Antibody substitutions at the C-terminal helix of a bacterial glutaredoxin

A glutamate on the last helix of this bacterial glutaredoxin sat at the centre of the site, surrounded by side chains from an antibody Fv. Aspartates lay on the same helix, with strands and a lysine-bearing loop alongside. Every structure and outcome described here was predicted by computation, and none was measured.

Target: MGRDEAIALLKGMKEMYVAKGKKVVQVNLKKDRPGDDELVKLMLGPTGNLRAPTLRKGKTLVVGFNDDLYGEIFG

Starting Fv: VH: EVQLVQSGAEVKKPGESLKISCKGSGYNFNDHIISWVRQMPGKGLEWMGFINLKFSVINYAPSFQGQVTISADKSISTAYLQWSSLKASDTAMYYCARVALLEGGFTIDSWGQGTLVTVSS VL: DIQMTQSPSSLSASVGDRVTITCRASQSIGTNLAWYQQKPGKAPKLLIYAASSLQSGVPSRFSGSGSGTDFTLTISSLQPEDFATYYCQQRRRRIYTFGQGTKVEIK

This is the structural model for those sequences.
Amino acid sequence: MGRDEAIALLKGMKEMYVAKGKKVVQVNLKKDRPGDDELVKLMLGPTGNLRAPTLRKGKTLVVGFNDDLYGEIFG
Amino acid sequence: EVQLVQSGAEVKKPGESLKISCKGSGYNFNDHIISWVRQMPGKGLEWMGFINLKFSVINYAPSFQGQVTISADKSISTAYLQWSSLKASDTAMYYCARVALLEGGFTIDSWGQGTLVTVSS
Amino acid sequence: DIQMTQSPSSLSASVGDRVTITCRASQSIGTNLAWYQQKPGKAPKLLIYAASSLQSGVPSRFSGSGSGTDFTLTISSLQPEDFATYYCQQRRRRIYTFGQGTKVEIK
């Protein structure tokens, strides 16, 4: 799942959290939204594919896995 | 300016119930996380649990699971910590604290003034 | 699960001294470590997050270092307002754990 598919997942989303190992970045998609290149750089892993897993809760997209982040969002 | 204002000091007897409050202002309370932290007299800080208001998630430290209830009322920007039956060993200062996602992870970045709870026979 | 041990438990120092407080985690926590200052009768205050990032409004004489299991808070030149208890705190595996605290007293 590459650039075009990643950007399509953001449709209707208010925000996303991106987990890169132990680092977590929160992105507001409604206010001061970054450009598509920056978004893709966050969402795609080293292989050029969407970081796995990618989950949705309401209007929040969660890209990549981080145990502490999952505890905050999913319990 | 971020403020967390806690309810006043309490003096209770063992076996009584208690619900203390933490009201947030100066930020979007319902999009954030509130932790509760206990400090027994002369002792250090102990994390009790959090409520994530945005996602409606509550999580407890193992030693506090089943001992207290964390809740909130989003309509008045208020979080609560509650005991159904107090013990003398619950005598402590209780802080609410806001958790923010900072560079490097979730971090407590603001604290309420504390609520002193005294439980004595 | 993860224990946080601070050293020393207390110390006495003079204004102007360089003060070093250490914190050791029982397992690697990467850089997921914060430092708090607490004065008597007051709520704690965030000083350092992510092991080494200085919180806004905190004087530059405070610095943090370390990763993995061993972490250090340094006060380069102790000031009168720095006499307090300092706590390290980690967040891993969905819980927060504080160290037992280090009391810094006037000599």

Numbering runs sequentially along each chain, and residues not marked heavy-chain or light-chain belong to the target. The central glutamate, Glu72, initially lay against heavy-chain Ile33, Phe50, Val57 and Phe106 and hydrogen-bonded to heavy-chain Asn52. Light-chain CDR3 presented a run of arginines toward Asp67 and Asp68. Each trial was compared with the working design, the best up to that point.

The first trial, light-chain Tyr96Arg, ranked better. The tyrosine had only grazed Glu72, whereas the arginine formed a salt bridge with Asp68, a plausible source of the gain. New hydrogen bonds also joined heavy-chain Asn59, heavy-chain Gly104 and light-chain Asn32 to the backbone of Gly71, Val24 and Lys22, respectively. Heavy-chain Leu101 lost its contact with Tyr17, and light-chain Arg91 its packing against Asp68 and Glu72. The substitution was kept.

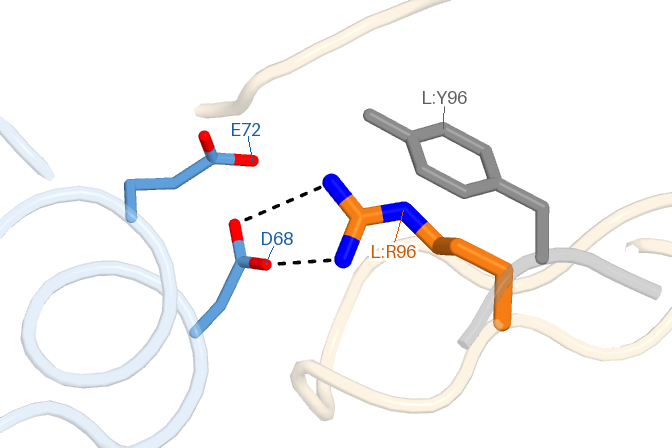
Light-chain Tyr96Arg near Asp68 and Glu72, with the old side chain gray, the new one orange and target residues blue. Here and below, any dashes link polar atoms that lie close in one sampled model; only those that persist from model to model count as bonds in the text.

Light-chain Ile95Arg ranked worse and was dropped. Neither side chain made a lasting contact with the target, but the neighbours shifted. Light-chain Arg96 traded Asp68 for Glu72, while light-chain Arg93 left Asp67 and, with light-chain Arg94, gained backbone hydrogen bonding to Asp68. The extra charge may have disturbed an already arginine-rich loop.

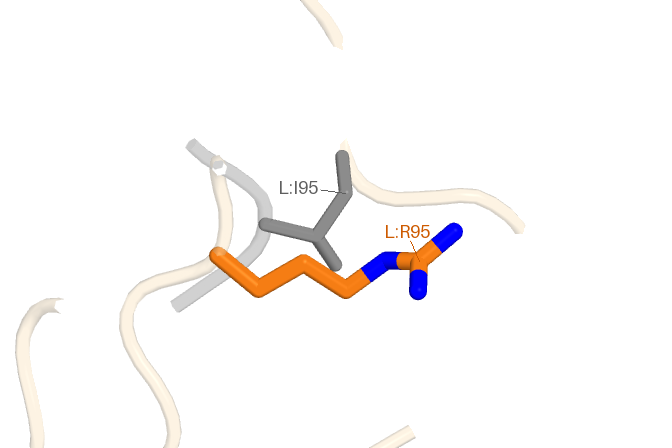
Light-chain Ile95Arg, with no target residue close enough to be drawn.

Heavy-chain Ile33Val/Phe106Val with light-chain Arg93Ile was far less likely to bind, by the model. The original residues had rested against Glu72, against Leu69 and Glu72, and against Asp67, respectively. The variant could not be placed reliably on the target, and the loss could not be assigned to any one substitution.

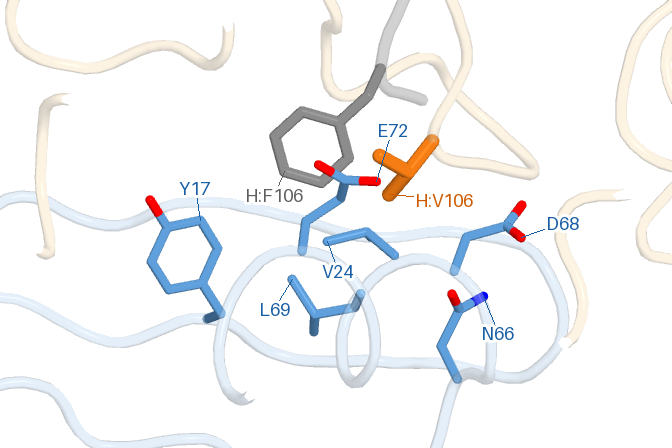
Heavy-chain Phe106Val amid Tyr17, Val24, Asp68, Leu69 and Glu72.

For light-chain Arg92Ala, the predicted effect was positive. The arginine had pressed against Lys22, bringing like charges together, while the alanine merely brushed Asp68. Relief of that repulsion was the likely benefit, and the alanine joined the working design.

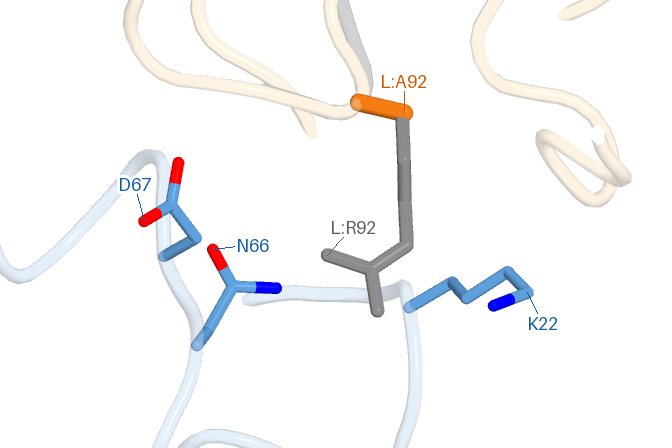
Light-chain Arg92Ala beside Lys22, Asn66 and Asp67.

Heavy-chain Asn52Asp ranked far worse. The asparagine had hydrogen-bonded to both the side chain and the backbone of Glu72, and with aspartate no dependable complex emerged. Although nearly identical in shape, aspartate lacks the amide hydrogen-bond donor and would probably set a negative charge against the glutamate.

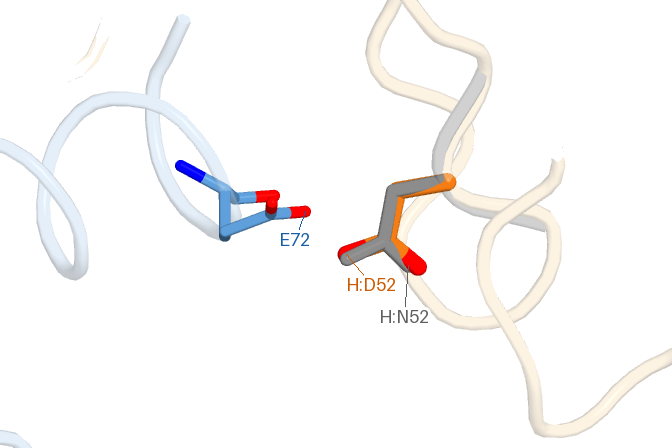
Heavy-chain Asn52Asp beside Glu72, with the variant laid onto the earlier design's pose.

The predicted effect of heavy-chain Leu101Ile was strongly negative. Leucine had lain across Val24 and Gln26; isoleucine touched Tyr17 and Gln26 instead, and light-chain Arg94 lost its packing against Asp67. Branching nearer the backbone may have spoiled the fit over Val24, though these modest shifts hardly explained so large a drop.

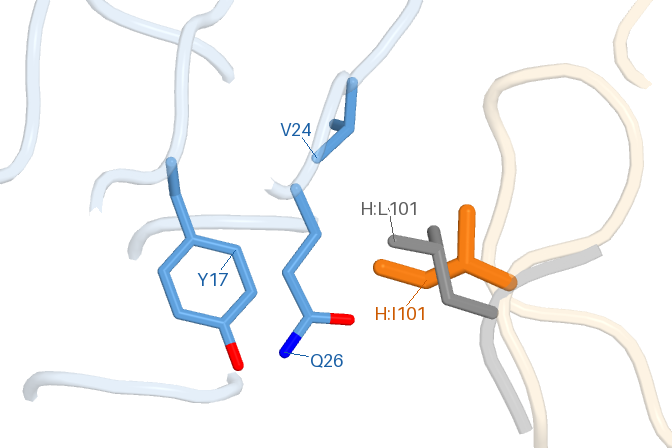
Heavy-chain Leu101Ile against Tyr17, Val24 and Gln26.

Light-chain Arg93Gly was less likely to bind, by the model. The arginine had leaned on Asp67, whereas glycine only skimmed Asp67 and Asp68. Removing the side chain presumably cost both packing and positive charge near the acidic patch, and may have loosened the loop.

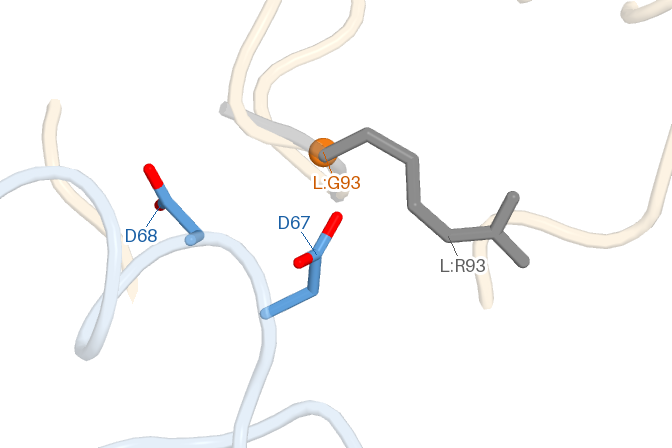
Light-chain Arg93Gly near Asp67 and Asp68.

Light-chain Asn32Tyr ranked far worse. Tyrosine preserved the asparagine's hydrogen bond to the Lys22 backbone, added one to the Lys23 backbone and nestled against both lysines. Elsewhere, however, heavy-chain Asn52 lost its bond to the Glu72 side chain, and light-chain Arg93 came away from Asp67. The bulky ring seemed to gain contact at the edge by unsettling the centre.

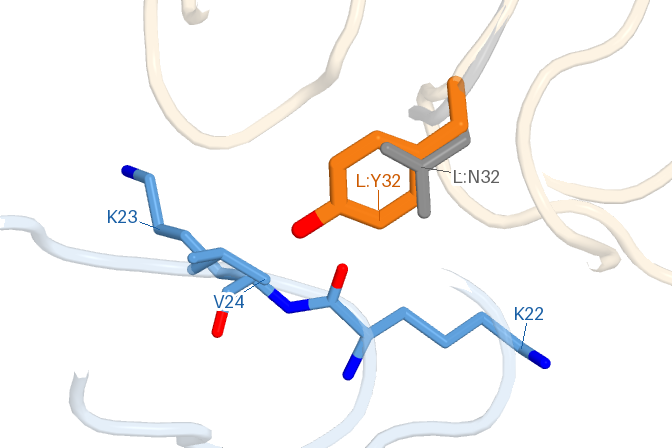
Light-chain Asn32Tyr next to Lys22, Lys23 and Val24.

Light-chain Arg94Leu had a negative predicted effect. The arginine had made a salt bridge with Asp67, hydrogen-bonded to the backbone of Asp67 and Gly75, and lain along Gly71. Leucine offered only nonpolar contact with Gly71 and Glu72. Heavy-chain Ile33 and light-chain Arg93 lost their packing, and heavy-chain Asn52 its bond to the Glu72 side chain. This stretch of helix appeared to favor a long, charged donor.

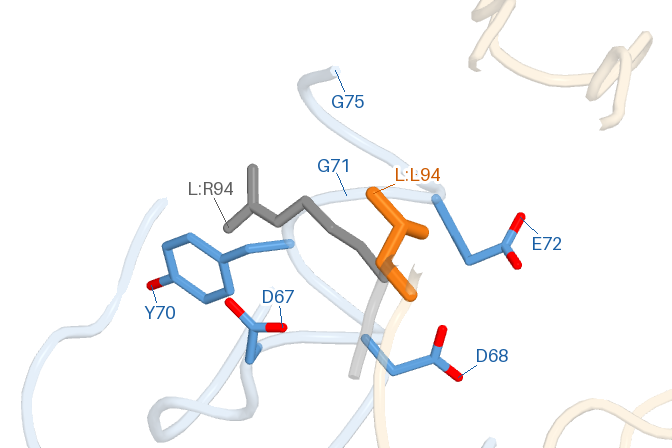
Light-chain Arg94Leu alongside Asp67, Gly71, Glu72 and Gly75.

With heavy-chain Leu101Gln, the design was far less likely to bind, by the model. Glutamine exchanged the leucine's packing against Val24 and Gln26 for a hydrogen bond to the Val24 backbone. Heavy-chain Phe55 gained contact with Lys57, but heavy-chain Ile33 slipped off Glu72 and heavy-chain Asn52 lost its bond to that side chain. Both replacements for leucine had thus given up nonpolar contact with Val24, suggesting that shape mattered here as well as hydrophobicity.

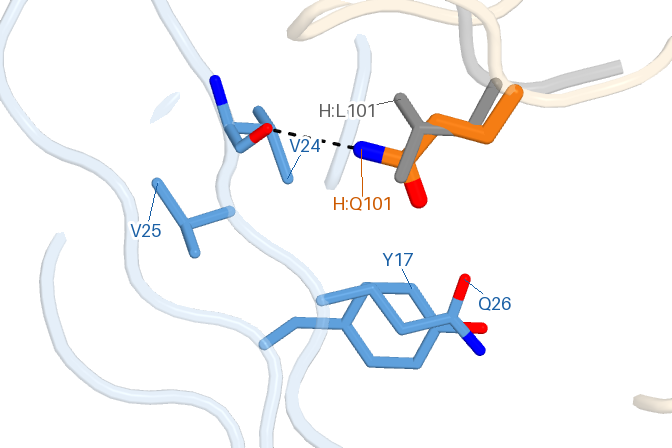
Heavy-chain Leu101Gln near Tyr17, Val24 and Gln26.

Heavy-chain Gly104Gln with light-chain Ser28Tyr/Ala92Glu ranked far worse. The glycine had made a backbone-to-backbone hydrogen bond with Val24, while the serine and alanine had lightly touched Lys22 and Asp68, respectively. The variant's placement was too uncertain to read contacts from. Crowding at the strand or repulsion from Asp68 could have contributed, but neither was tested alone.

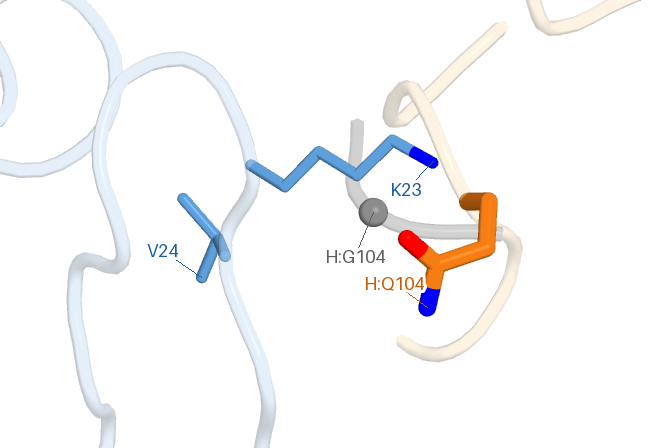
Heavy-chain Gly104Gln by Lys23 and Val24, with the variant laid onto the earlier design's pose.

For heavy-chain Phe50Leu/Asn52Asp/Phe106Ser, the predicted effect was strongly negative, and again no reliable complex formed. All three original residues had contacted Glu72, and heavy-chain Phe106 had also covered Leu69. Since heavy-chain Asn52Asp had been this damaging alone, the trial said little about the phenylalanines.

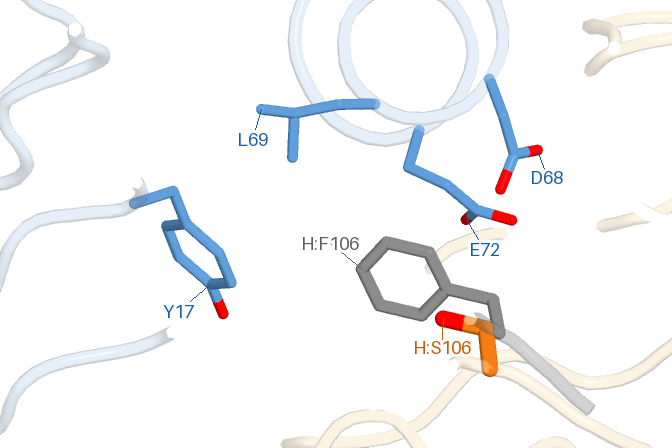
Heavy-chain Phe106Ser among Tyr17, Asp68, Leu69 and Glu72, with the variant laid onto the earlier design's pose.

Heavy-chain Ile33Val on its own ranked about the same and was not adopted. The shorter valine barely reached Glu72, so the isoleucine's closer contact appeared dispensable. This suggested that the earlier triple containing it had suffered mainly from its other substitutions, or from the combination.

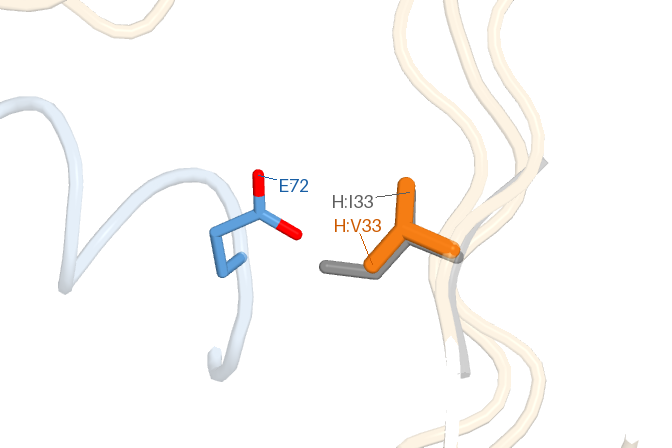
Heavy-chain Ile33Val next to Glu72.

Heavy-chain Ile33Val/Ala100Arg with light-chain Ser28Asp was more likely to bind, by the model. The valine again only grazed Glu72, and heavy-chain position 100 made no persistent target contact as alanine or arginine. The aspartate settled against Lys22, which the serine had scarcely reached. Opposite charges may have helped, though no salt bridge was seen and neither the aspartate nor the arginine was tried alone. All three were carried forward.

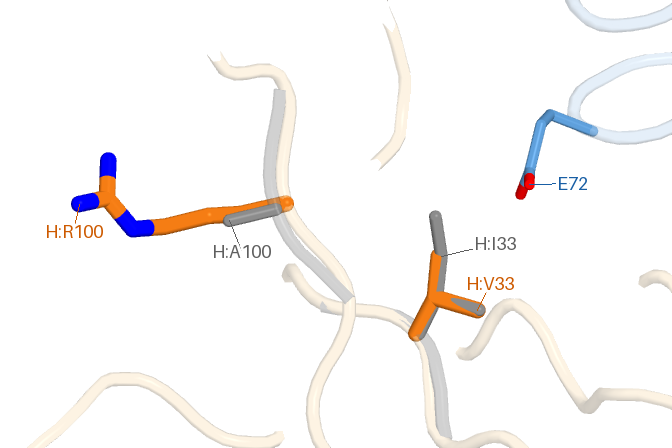
Heavy-chain Ile33Val/Ala100Arg, with Glu72 drawn.

The predicted effect of light-chain Thr31His was neutral. Threonine had made a glancing contact with Lys23 and histidine made no sustained one, so this position seemed to contribute little. The threonine stayed.

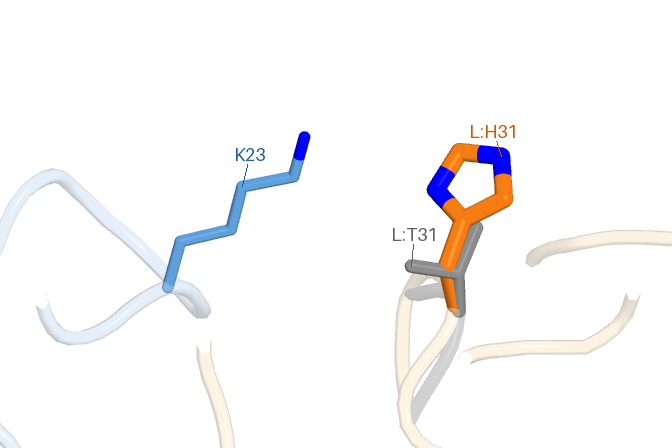
Light-chain Thr31His near Lys23.

The best design overall carried heavy-chain Ile33Val/Ala100Arg and light-chain Ser28Asp/Arg92Ala/Tyr96Arg. It ranked far better than the start, with a confidently predicted interface.

Final Fv: VH: EVQLVQSGAEVKKPGESLKISCKGSGYNFNDHVISWVRQMPGKGLEWMGFINLKFSVINYAPSFQGQVTISADKSISTAYLQWSSLKASDTAMYYCARVRLLEGGFTIDSWGQGTLVTVSS VL: DIQMTQSPSSLSASVGDRVTITCRASQDIGTNLAWYQQKPGKAPKLLIYAASSLQSGVPSRFSGSGSGTDFTLTISSLQPEDFATYYCQQRARRIRTFGQGTKVEIK

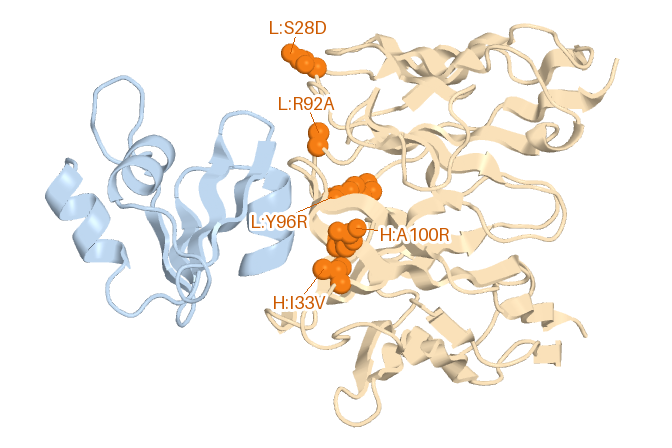
The final complex, with the target pale blue, the Fv pale orange and side chains that differ from the start as orange spheres.

The predictions favored a neutral hydrogen-bond donor for Glu72 at heavy-chain Asn52. Around it, heavy-chain Phe50, Val57 and Phe106 supplied nonpolar contact, while heavy-chain Lys54 paired with Glu15 and heavy-chain Phe55 covered Tyr17, Thr60 and Ile73, although none of these was varied alone. On the strand, the preferred arrangement was leucine at heavy-chain 101 over Val24 and Gln26, with heavy-chain Gly104 bonding to the backbone.

Charge was favored where it met a partner: arginines at light-chain 93, 94 and 96 facing Asp67 and Asp68, and possibly aspartate at light-chain 28 beside Lys22. The predictions argued against an acid at heavy-chain 52, isoleucine or glutamine at heavy-chain 101, a bulky ring at light-chain 32, and arginine at light-chain 95 or at light-chain 92, where a small, neutral side chain better suited the neighbouring Lys22.